Side-chain recognition between a nanobody and a metal-sensitive transcriptional repressor

The starting design was a 120-residue nanobody that sat against a largely nonpolar, helical surface of a metal-sensitive transcriptional repressor from Burkholderiales. All structures and binding outcomes described here were computed, not measured.

Target sequence: MAAQPERTGSLNAGGAVHAAAPGGLDSPDVRHDLLNRLRRAEGQLRGIQGMIERGEDCGKVAQQFSAVRRALDNAFVHMTVCLLQQEISAELTESDDALRSRLPLLLGELEQMLARRG

Starting nanobody: DVQLVESGGGLVQPGGSLRLSCAASGFTSSIKLMGWFRQAPGKEREFIGSILPSVGMQNYAVSEKGRFTISRDNSKNTLYLQMNSLRPEDTAVYYCAALSIRSGSGNLYWGQGTLVTVSS

Co-folded model of the target and the binder:
């Protein structure tokens, strides 16, 4: 079943259809969450710069480095799930409503599994 | 249907290396995510790492500490796990897994596993 008509959005989204597939960076919720994660990491990096300028202990600075790495790793996992959601959603049809409605839960569980890196 | 077959397991001395293979067949174009897991006797199945075939993005469990590397040969539909600096604690059955999306169904497929024994 490889031959597919071209599609550029969901035909069954609430009320008005034709939006881009949910779950990509075009989704306001996904974009907002990713930006929040990046802003948090940015603030932590600025904090590390301040600690270094004040001559704080290397061990204390290293703990903050570890925290930023973890935040970025988690953002990277979130981006992986976002891309996976985008790819899956692009292959769904209107007859796939059951999978479409369960997709956020399944992807959330996958994200938790991938994030257990640390 | 997707079928996964692992190979490359065996007996190896501590500090040694092994390369595991996972050959995928069937509707392989429907595979969206592939990964490696392991299960030691009496333990829960443990995630090792994964790759997103479309773009090659990889994620690893911290427990491997840079000793394990995942790669994929798209032309052969084969996933690899390179394991270096092996320790007795790495003794386990290693499983390949694939998430497939086809015809409105999402299915997680597992191989039968390949045994890795790390012992003097």
């Amino acid at each position: 079943m490889a031959a597919q008509p071209e599609r550029t959005g969901s035909l069954n989204a609430g009320g008005a259809v034709h939006a881009a597939a949910p779950g990509g960076l075009d989704s306001p919720d996904v974009r907002h969450d990713l930006l929040n994660r990046l802003r948090r990491a940015e603030g932590q990096l600025r904090g590390i710069q301040g600690m270094i300028e004040r001559g704080e202990d290397c061990g204390k600075v290293a703990q903050q480095f570890s925290a930023v790495r973890r935040a970025l790793d988690n953002a990277f996992v979130h981006m992986t799930v976002c891309l996976l959601q985008q790819e899956i959603s692009a292959e769904l049809t209107e007859s796939d409503d059951a999978l479409r409605s369960r997709l956020p839960l399944l992807l959330g569980e996958l994200e938790q599994m991938l994030a257990r890196r640390g | 249907d997707v079928q996964l077959v692992e190979s490359g397991g065996g007996l190896v001395q501590p500090g040694g290396s092994l390369r595991l293979s996972c050959a995928a067949s069937g509707f392989t174009s429907s595979i969206k995510l592939m990964g490696w897991f392991r299960q030691a006797p009496g333990k829960e199945r443990e995630f090792i790492g994964s790759i997103l075939p479309s773009v090659g993005m990889q994620n690893y469990a911290v427990s491997e500490k840079g000793r394990f590397t995942i790669s994929r040969d798209n032309s052969k539909n084969t996933l690899y796990l390179q394991m270096n600096s092996l320790r007795p604690e790495d003794t386990a059955v290693y499983y390949c897994a694939a998430l497939s999306i086809r015809s409105g169904s999402g299915n997680l497929y597992w191989g039968q596993g390949t045994l890795v024994t790390v012992s003097s």

Residues are numbered sequentially along each chain, without an antibody numbering scheme. In the binder's CDR1, K32 lay against target L84 and formed a salt bridge with E91, while L33 met target L110. In CDR2, L52, V55 and M57 covered target F76, M79, T80 and L83, and S54 hydrogen-bonded to target E87. Binder N59 rested on target F76 and V77 and hydrogen-bonded to T80. Framework residues F37, F47 and V62 met target M113, L114 and R117, respectively, and I101 of CDR3 touched target I88. Each candidate was made from and compared with the reference, the best design up to that point.

The first candidate combined I101L and S103R in CDR3, and the modelled interaction got weaker. Binder I101 had rested on target I88, whereas S103 had only grazed target D96. The variant could not be placed reliably on the target, so its contacts offered no explanation, and neither mutation could be singled out.

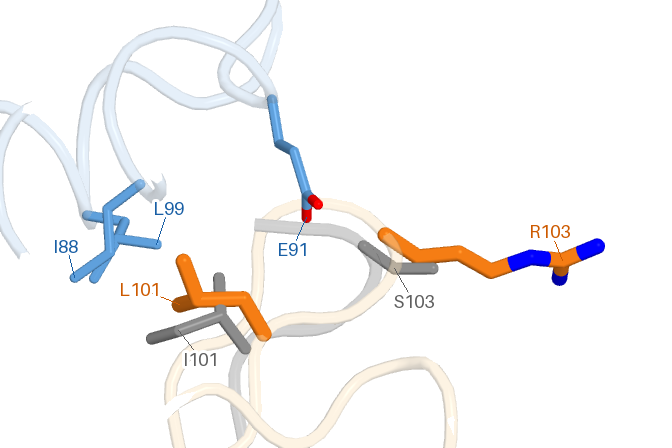
Binder mutations I101L and S103R near target I88, E91 and L99, with old side chains in gray, new ones in orange and target residues in blue. Dashes in these pictures mark polar contacts in a single prediction; the text goes by what most predictions agree on, which may be fewer bonds.

L52M, in CDR2, gave a predicted gain. The leucine had touched target T80 and L83; methionine kept both and also reached L84. The pose shifted, bringing binder L33 against target L84, binder V62 against target R116 and binder L108 against target M113. A longer, unbranched side chain probably adapted better to this helical surface and let the whole nanobody settle differently. This candidate became the reference.

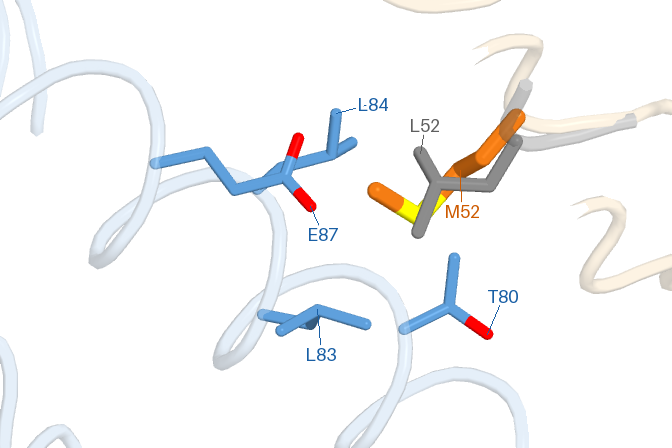
Binder mutation L52M beside target T80, L83, L84 and E87.

The CDR1 mutation L33V was predicted to be strongly deleterious. In the reference, this leucine spanned target L84, L110 and L114, and with valine no dependable pose emerged. Valine is also nonpolar, but it is shorter and branches nearer the backbone, so it plausibly could not reach across this cluster of leucines. L33 was retained.

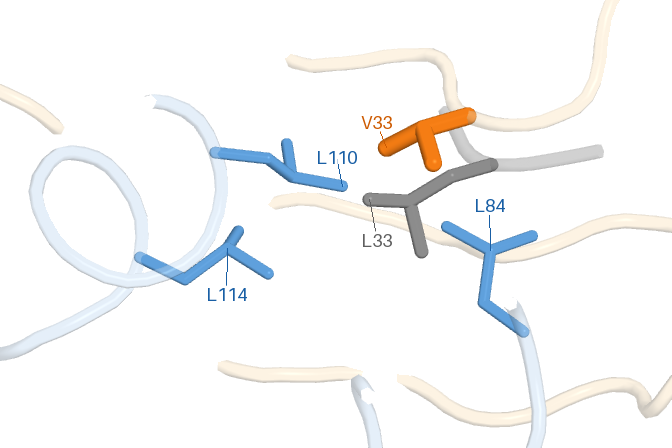
Binder mutation L33V with target L84, L110 and L114.

The next candidate carried K32R, M57L and G106L, one in each CDR, and the modelled interaction got stronger. Arginine preserved the salt bridge to target E91. Binder L57 stayed on target F76 but exchanged T80 for M79. Binder G106 had merely brushed target L99, R102 and L106, whereas its leucine replacement settled against target L99.

Elsewhere, binder M52 gained contact with target E87 and binder V55 with target L83. Against this, binder L108 and W110 left target M113, and binder K65 approached the like-charged target R69. The added nonpolar contact in CDR3 may have helped, although the mutations were not tested separately. All three were carried forward in the new reference.

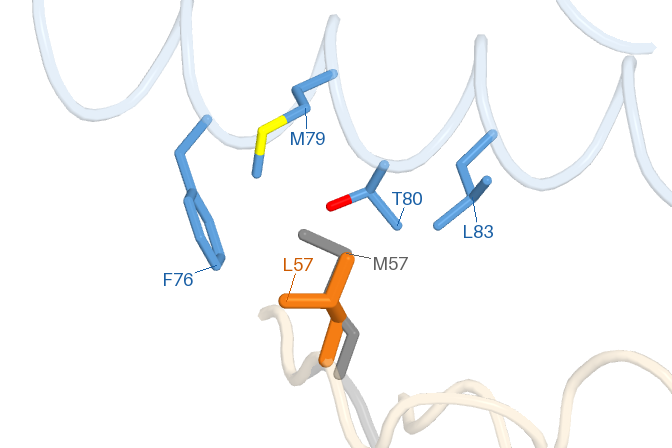
Binder mutation M57L with target F76, M79, T80 and L83.

Combining R32K, N59F and G104R produced a predicted loss. Lysine kept the salt bridge to target E91 and added contact with L84. At binder position 59, phenylalanine lay on target F76 and V77 but gave up the hydrogen bond to T80. In CDR3, where glycine had hardly met the target, R104 formed hydrogen bonds to target S95 and a salt bridge with D96. Several surrounding nonpolar contacts were also exchanged. The new polar contacts apparently did not repay what was lost, and the reference stood.

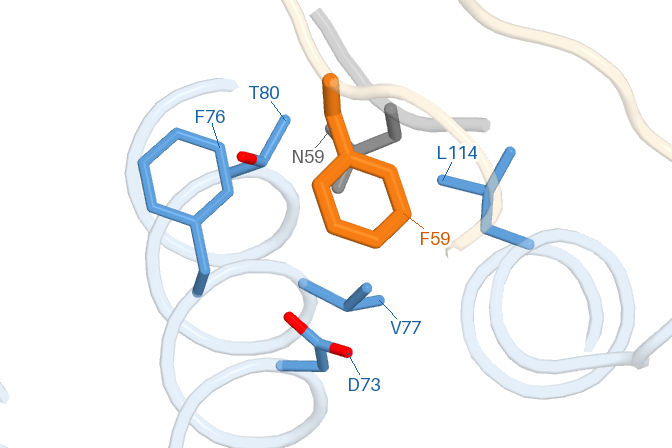
Binder mutation N59F among target D73, F76, V77, T80 and L114.

With R32K, L57V and N59F together, the modelled interaction got much weaker. The salt bridge to target E91 survived, and binder V57 touched target F76 and T80 instead of F76 and M79. Binder F59 spread over target F76, V77, T80 and L114, again without the hydrogen bond. That recurring loss made N59F a suspect, though R32K was also common to both candidates.

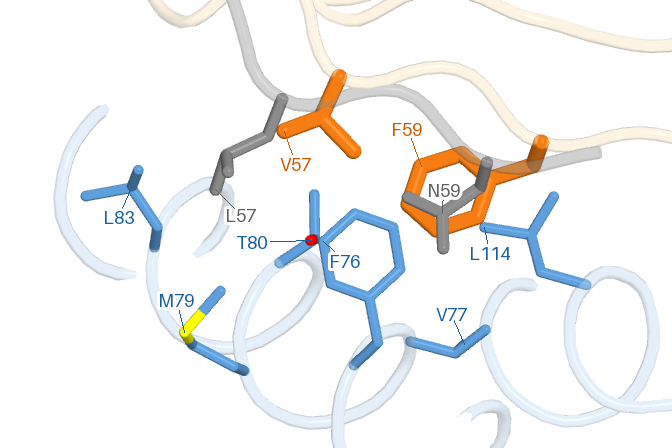
Binder mutations N59F and L57V with target F76, V77, M79, T80, L83 and L114.

I101V alone was predicted to be neutral. Isoleucine had touched target I88 and E91, and the smaller valine kept only I88. Meanwhile, binder L57 gained target T80, and binder L106 reached the target's own L106. Either the contact with I88 was sufficient or these adjustments made up the difference. The reference kept I101.

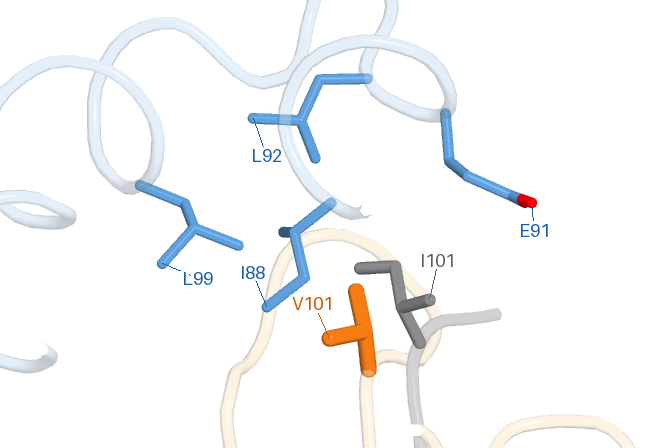
Binder mutation I101V near target I88, E91, L92 and L99.

Pairing S54N with L106H weakened the modelled interaction. Binder N54 still hydrogen-bonded to target E87 and also lay against it, but H106 found no stable partner where leucine had rested on target L99. The pose moved, adding contacts such as binder L33 with target L114 while parting binder M52 from target E87 and binder V55 from target L83. Loss of the nonpolar CDR3 contact was a reasonable explanation, but an effect of S54N could not be excluded. Neither mutation was kept.

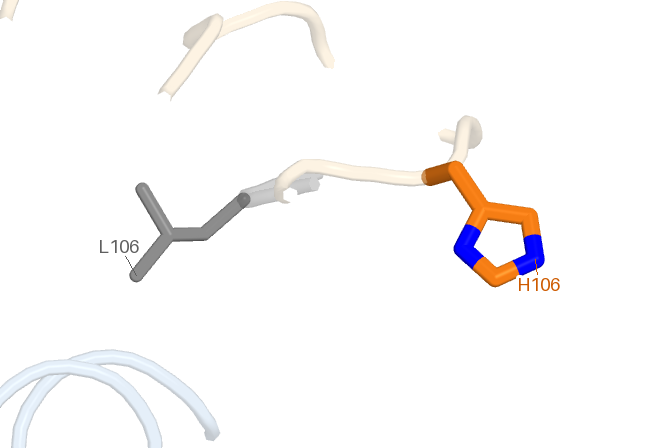
Binder mutation L106H, with the old binder laid onto the new pose and no target residue near enough to be drawn.

N59F was then made by itself and caused a large predicted loss. Phenylalanine retained target F76 and added V77, but could not reproduce the asparagine's hydrogen bond to T80. Among other rearrangements, binder V55 left target L83 and binder I101 left target E91. This candidate isolated the mutation and suggested that the site preferred a compact polar group despite its nonpolar surroundings. Covering a threonine hydroxyl without supplying a partner can be costly, and the ring's bulk may have added to the penalty.

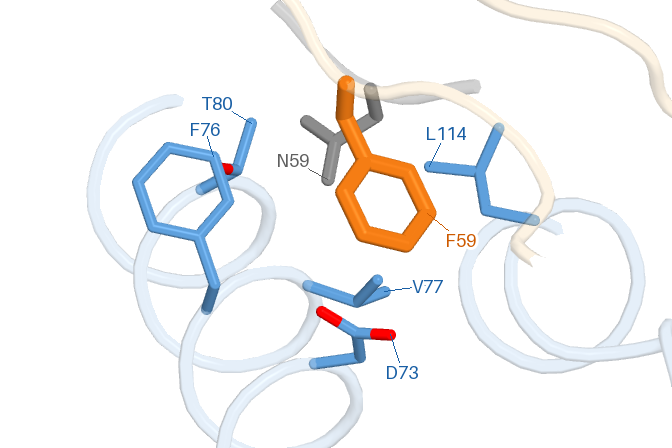
Binder mutation N59F with target D73, F76, V77, T80 and L114.

M52L with L106A was predicted to be deleterious. Leucine at binder position 52 held target L83 and L84 but lost the methionine's contacts with T80 and E87. Alanine at position 106 only skimmed target L99, on which leucine had rested, and the nearby target L106. Both mutations shortened a nonpolar side chain, and the result agreed with the earlier preference for M52 without establishing the separate cost of L106A. The reference was unchanged.

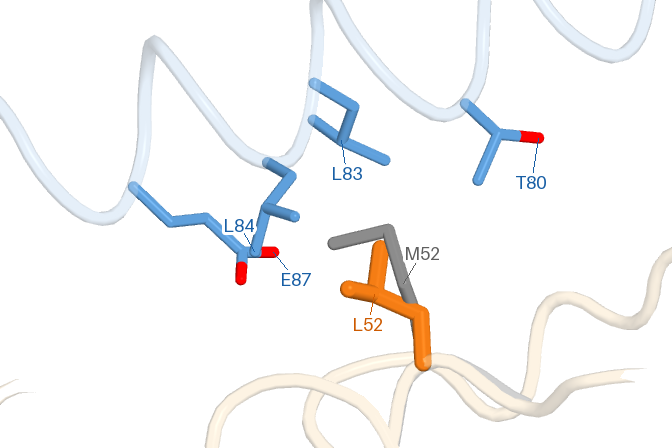
Binder mutation M52L beside target T80, L83, L84 and E87.

A candidate bearing L57I and N59F showed a large predicted loss. Binder I57 kept target F76 but lost M79, while F59 covered target F76, V77, T80 and L114 without hydrogen-bonding to T80. Because N59F alone had fared similarly, this result said little about isoleucine at position 57.

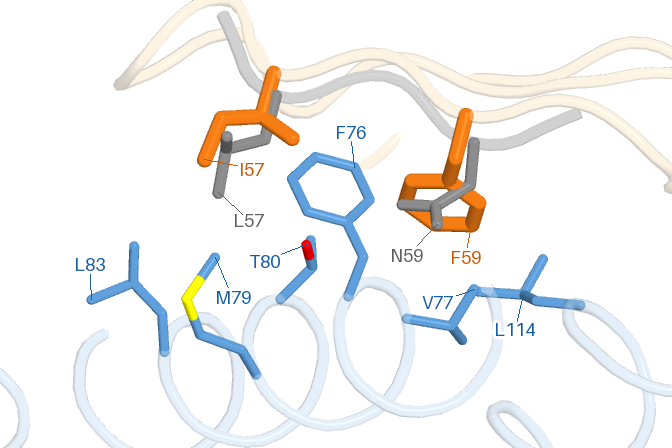
Binder mutations N59F and L57I with target F76, V77, M79, T80, L83 and L114.

S50T and L57I together were predicted to be beneficial. Binder T50, like the serine before it, made only glancing contact with target L114. Binder I57 remained on target F76 and traded M79 for T80, and binder K65 no longer sat near target R69. A better fit to the helix or relief of charge repulsion might have contributed, but these modest changes did not clearly explain the gain or assign it to either mutation. Both entered the new reference.

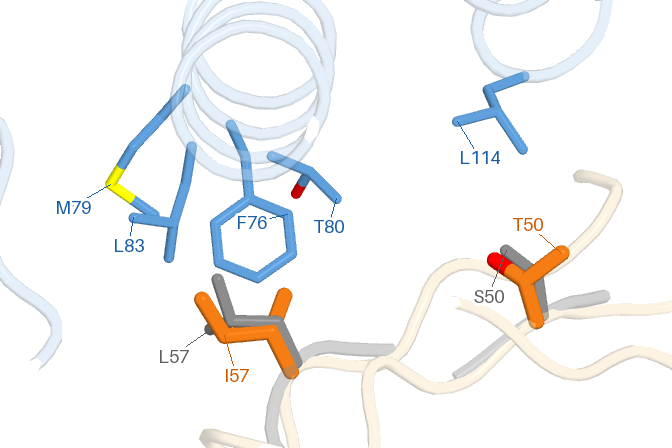
Binder mutations L57I and S50T with target F76, M79, T80, L83 and L114.

Introducing M52F, N59W and G104N made the modelled interaction much weaker. In the reference, binder M52 lay across target T80, L83 and L84, N59 supplied the hydrogen bond to target T80, and G104 was scarcely engaged. The variant had no reliable pose. Two rigid aromatic groups may have crowded the same stretch of helix, but no contacts were available to check this.

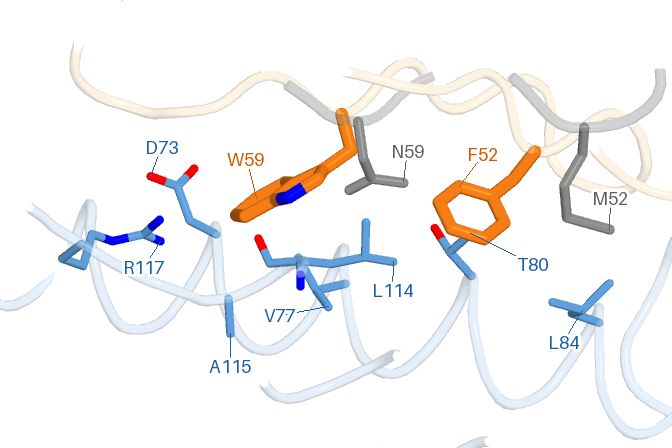
Binder mutations N59W and M52F, laid onto the earlier design's pose, near target residues including V77, T80, L84 and L114.

The combination of R32K, S54D and G104L was predicted to be strongly deleterious. Binder R32 had paired with target E91 and S54 with target E87, while G104 had lightly touched target L92, D96 and L99. The variant's placement was too uncertain to show new contacts. Since lysine had maintained the salt bridge in other designs, repulsion between the new aspartate and target E87 was a plausible cause, though replacing the flexible glycine could also have disturbed CDR3.

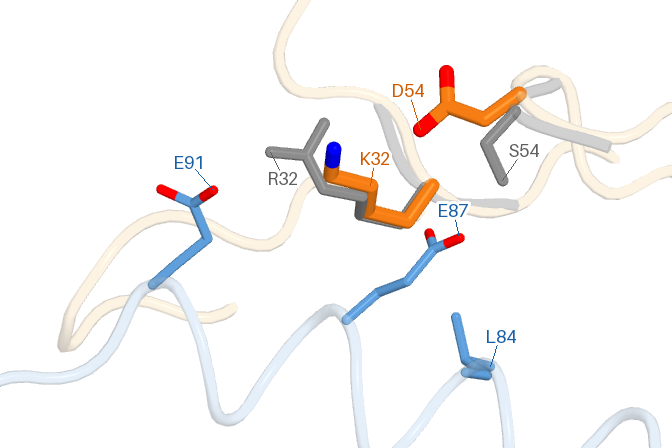
Binder mutations R32K and S54D, laid onto the earlier design's pose, with target L84, E87 and E91.

N59F, made alone in the reference that now contained T50 and I57, again brought a large predicted loss. Asparagine had still touched target F76 and hydrogen-bonded to T80, and its replacement left no well-defined pose. The preference for asparagine thus held in both backgrounds.

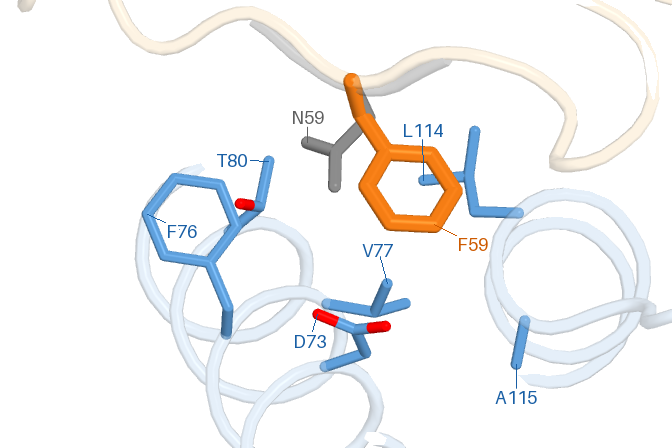
Binder mutation N59F, laid onto the earlier design's pose, near target residues including F76, V77, T80 and L114.

With T50Y and N59W, the modelled interaction got much weaker. Unlike threonine, binder Y50 pressed against target T80 and L114 and formed its own hydrogen bond to T80. Binder W59 lost the asparagine's bond and stretched across target D73, F76, V77 and R117. Meanwhile, binder L33, F47 and M52 lost their respective contacts with target L110, M113 and T80. The large rings appeared to gain contacts at the expense of established ones, and bonding to T80 from another position did not rescue the candidate.

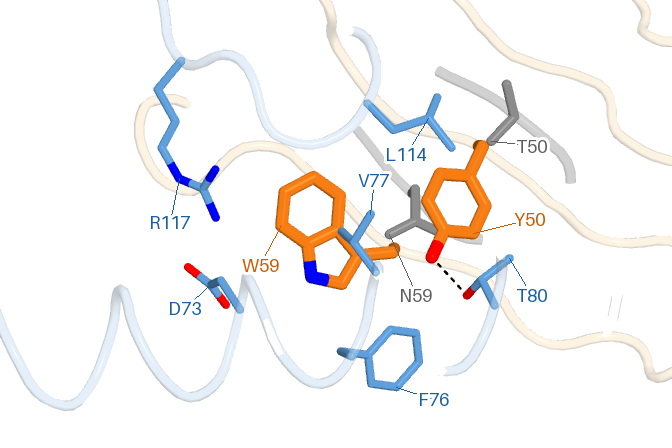
Binder mutations N59W and T50Y with target D73, F76, V77, T80, L114 and R117.

The best design overall was therefore the reference established by S50T and L57I. It differed from the start by K32R, S50T, L52M, M57I and G106L, which together gave a large predicted gain, although its interface was modelled with only moderate confidence.

Final nanobody: DVQLVESGGGLVQPGGSLRLSCAASGFTSSIRLMGWFRQAPGKEREFIGTIMPSVGIQNYAVSEKGRFTISRDNSKNTLYLQMNSLRPEDTAVYYCAALSIRSGSLNLYWGQGTLVTVSS

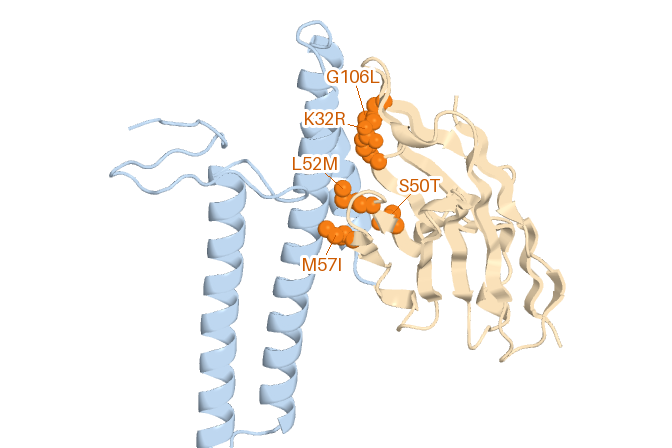
The whole final complex, with the target in pale blue, the binder in pale orange and side chains that differ from the start as orange spheres.

Against this target, the predictions favored aliphatic side chains with enough reach to cover the helices. These were binder M52 across target T80, L83 and L84, binder L33 between target L84 and L110, binder V55 on target L83, and binder I57 on target F76 and T80. In CDR3, isoleucine or valine at 101 suited target I88, and the best design placed leucine at 106 against target I88 and L99. Framework F37 and F47 covered target M113 and L114.

Alongside this nonpolar surface, the predictions favored matched polar partners: asparagine at binder 59 for target T80, serine at 54 for target E87, and a positive side chain at 32 for target E91. They most clearly disfavored an aromatic ring at 59 and shortening L33 to valine. On the less direct evidence of combined mutations, they also argued against aromatic bulk at 50 or 52, a negative charge at 54, and a small or polar residue at 106.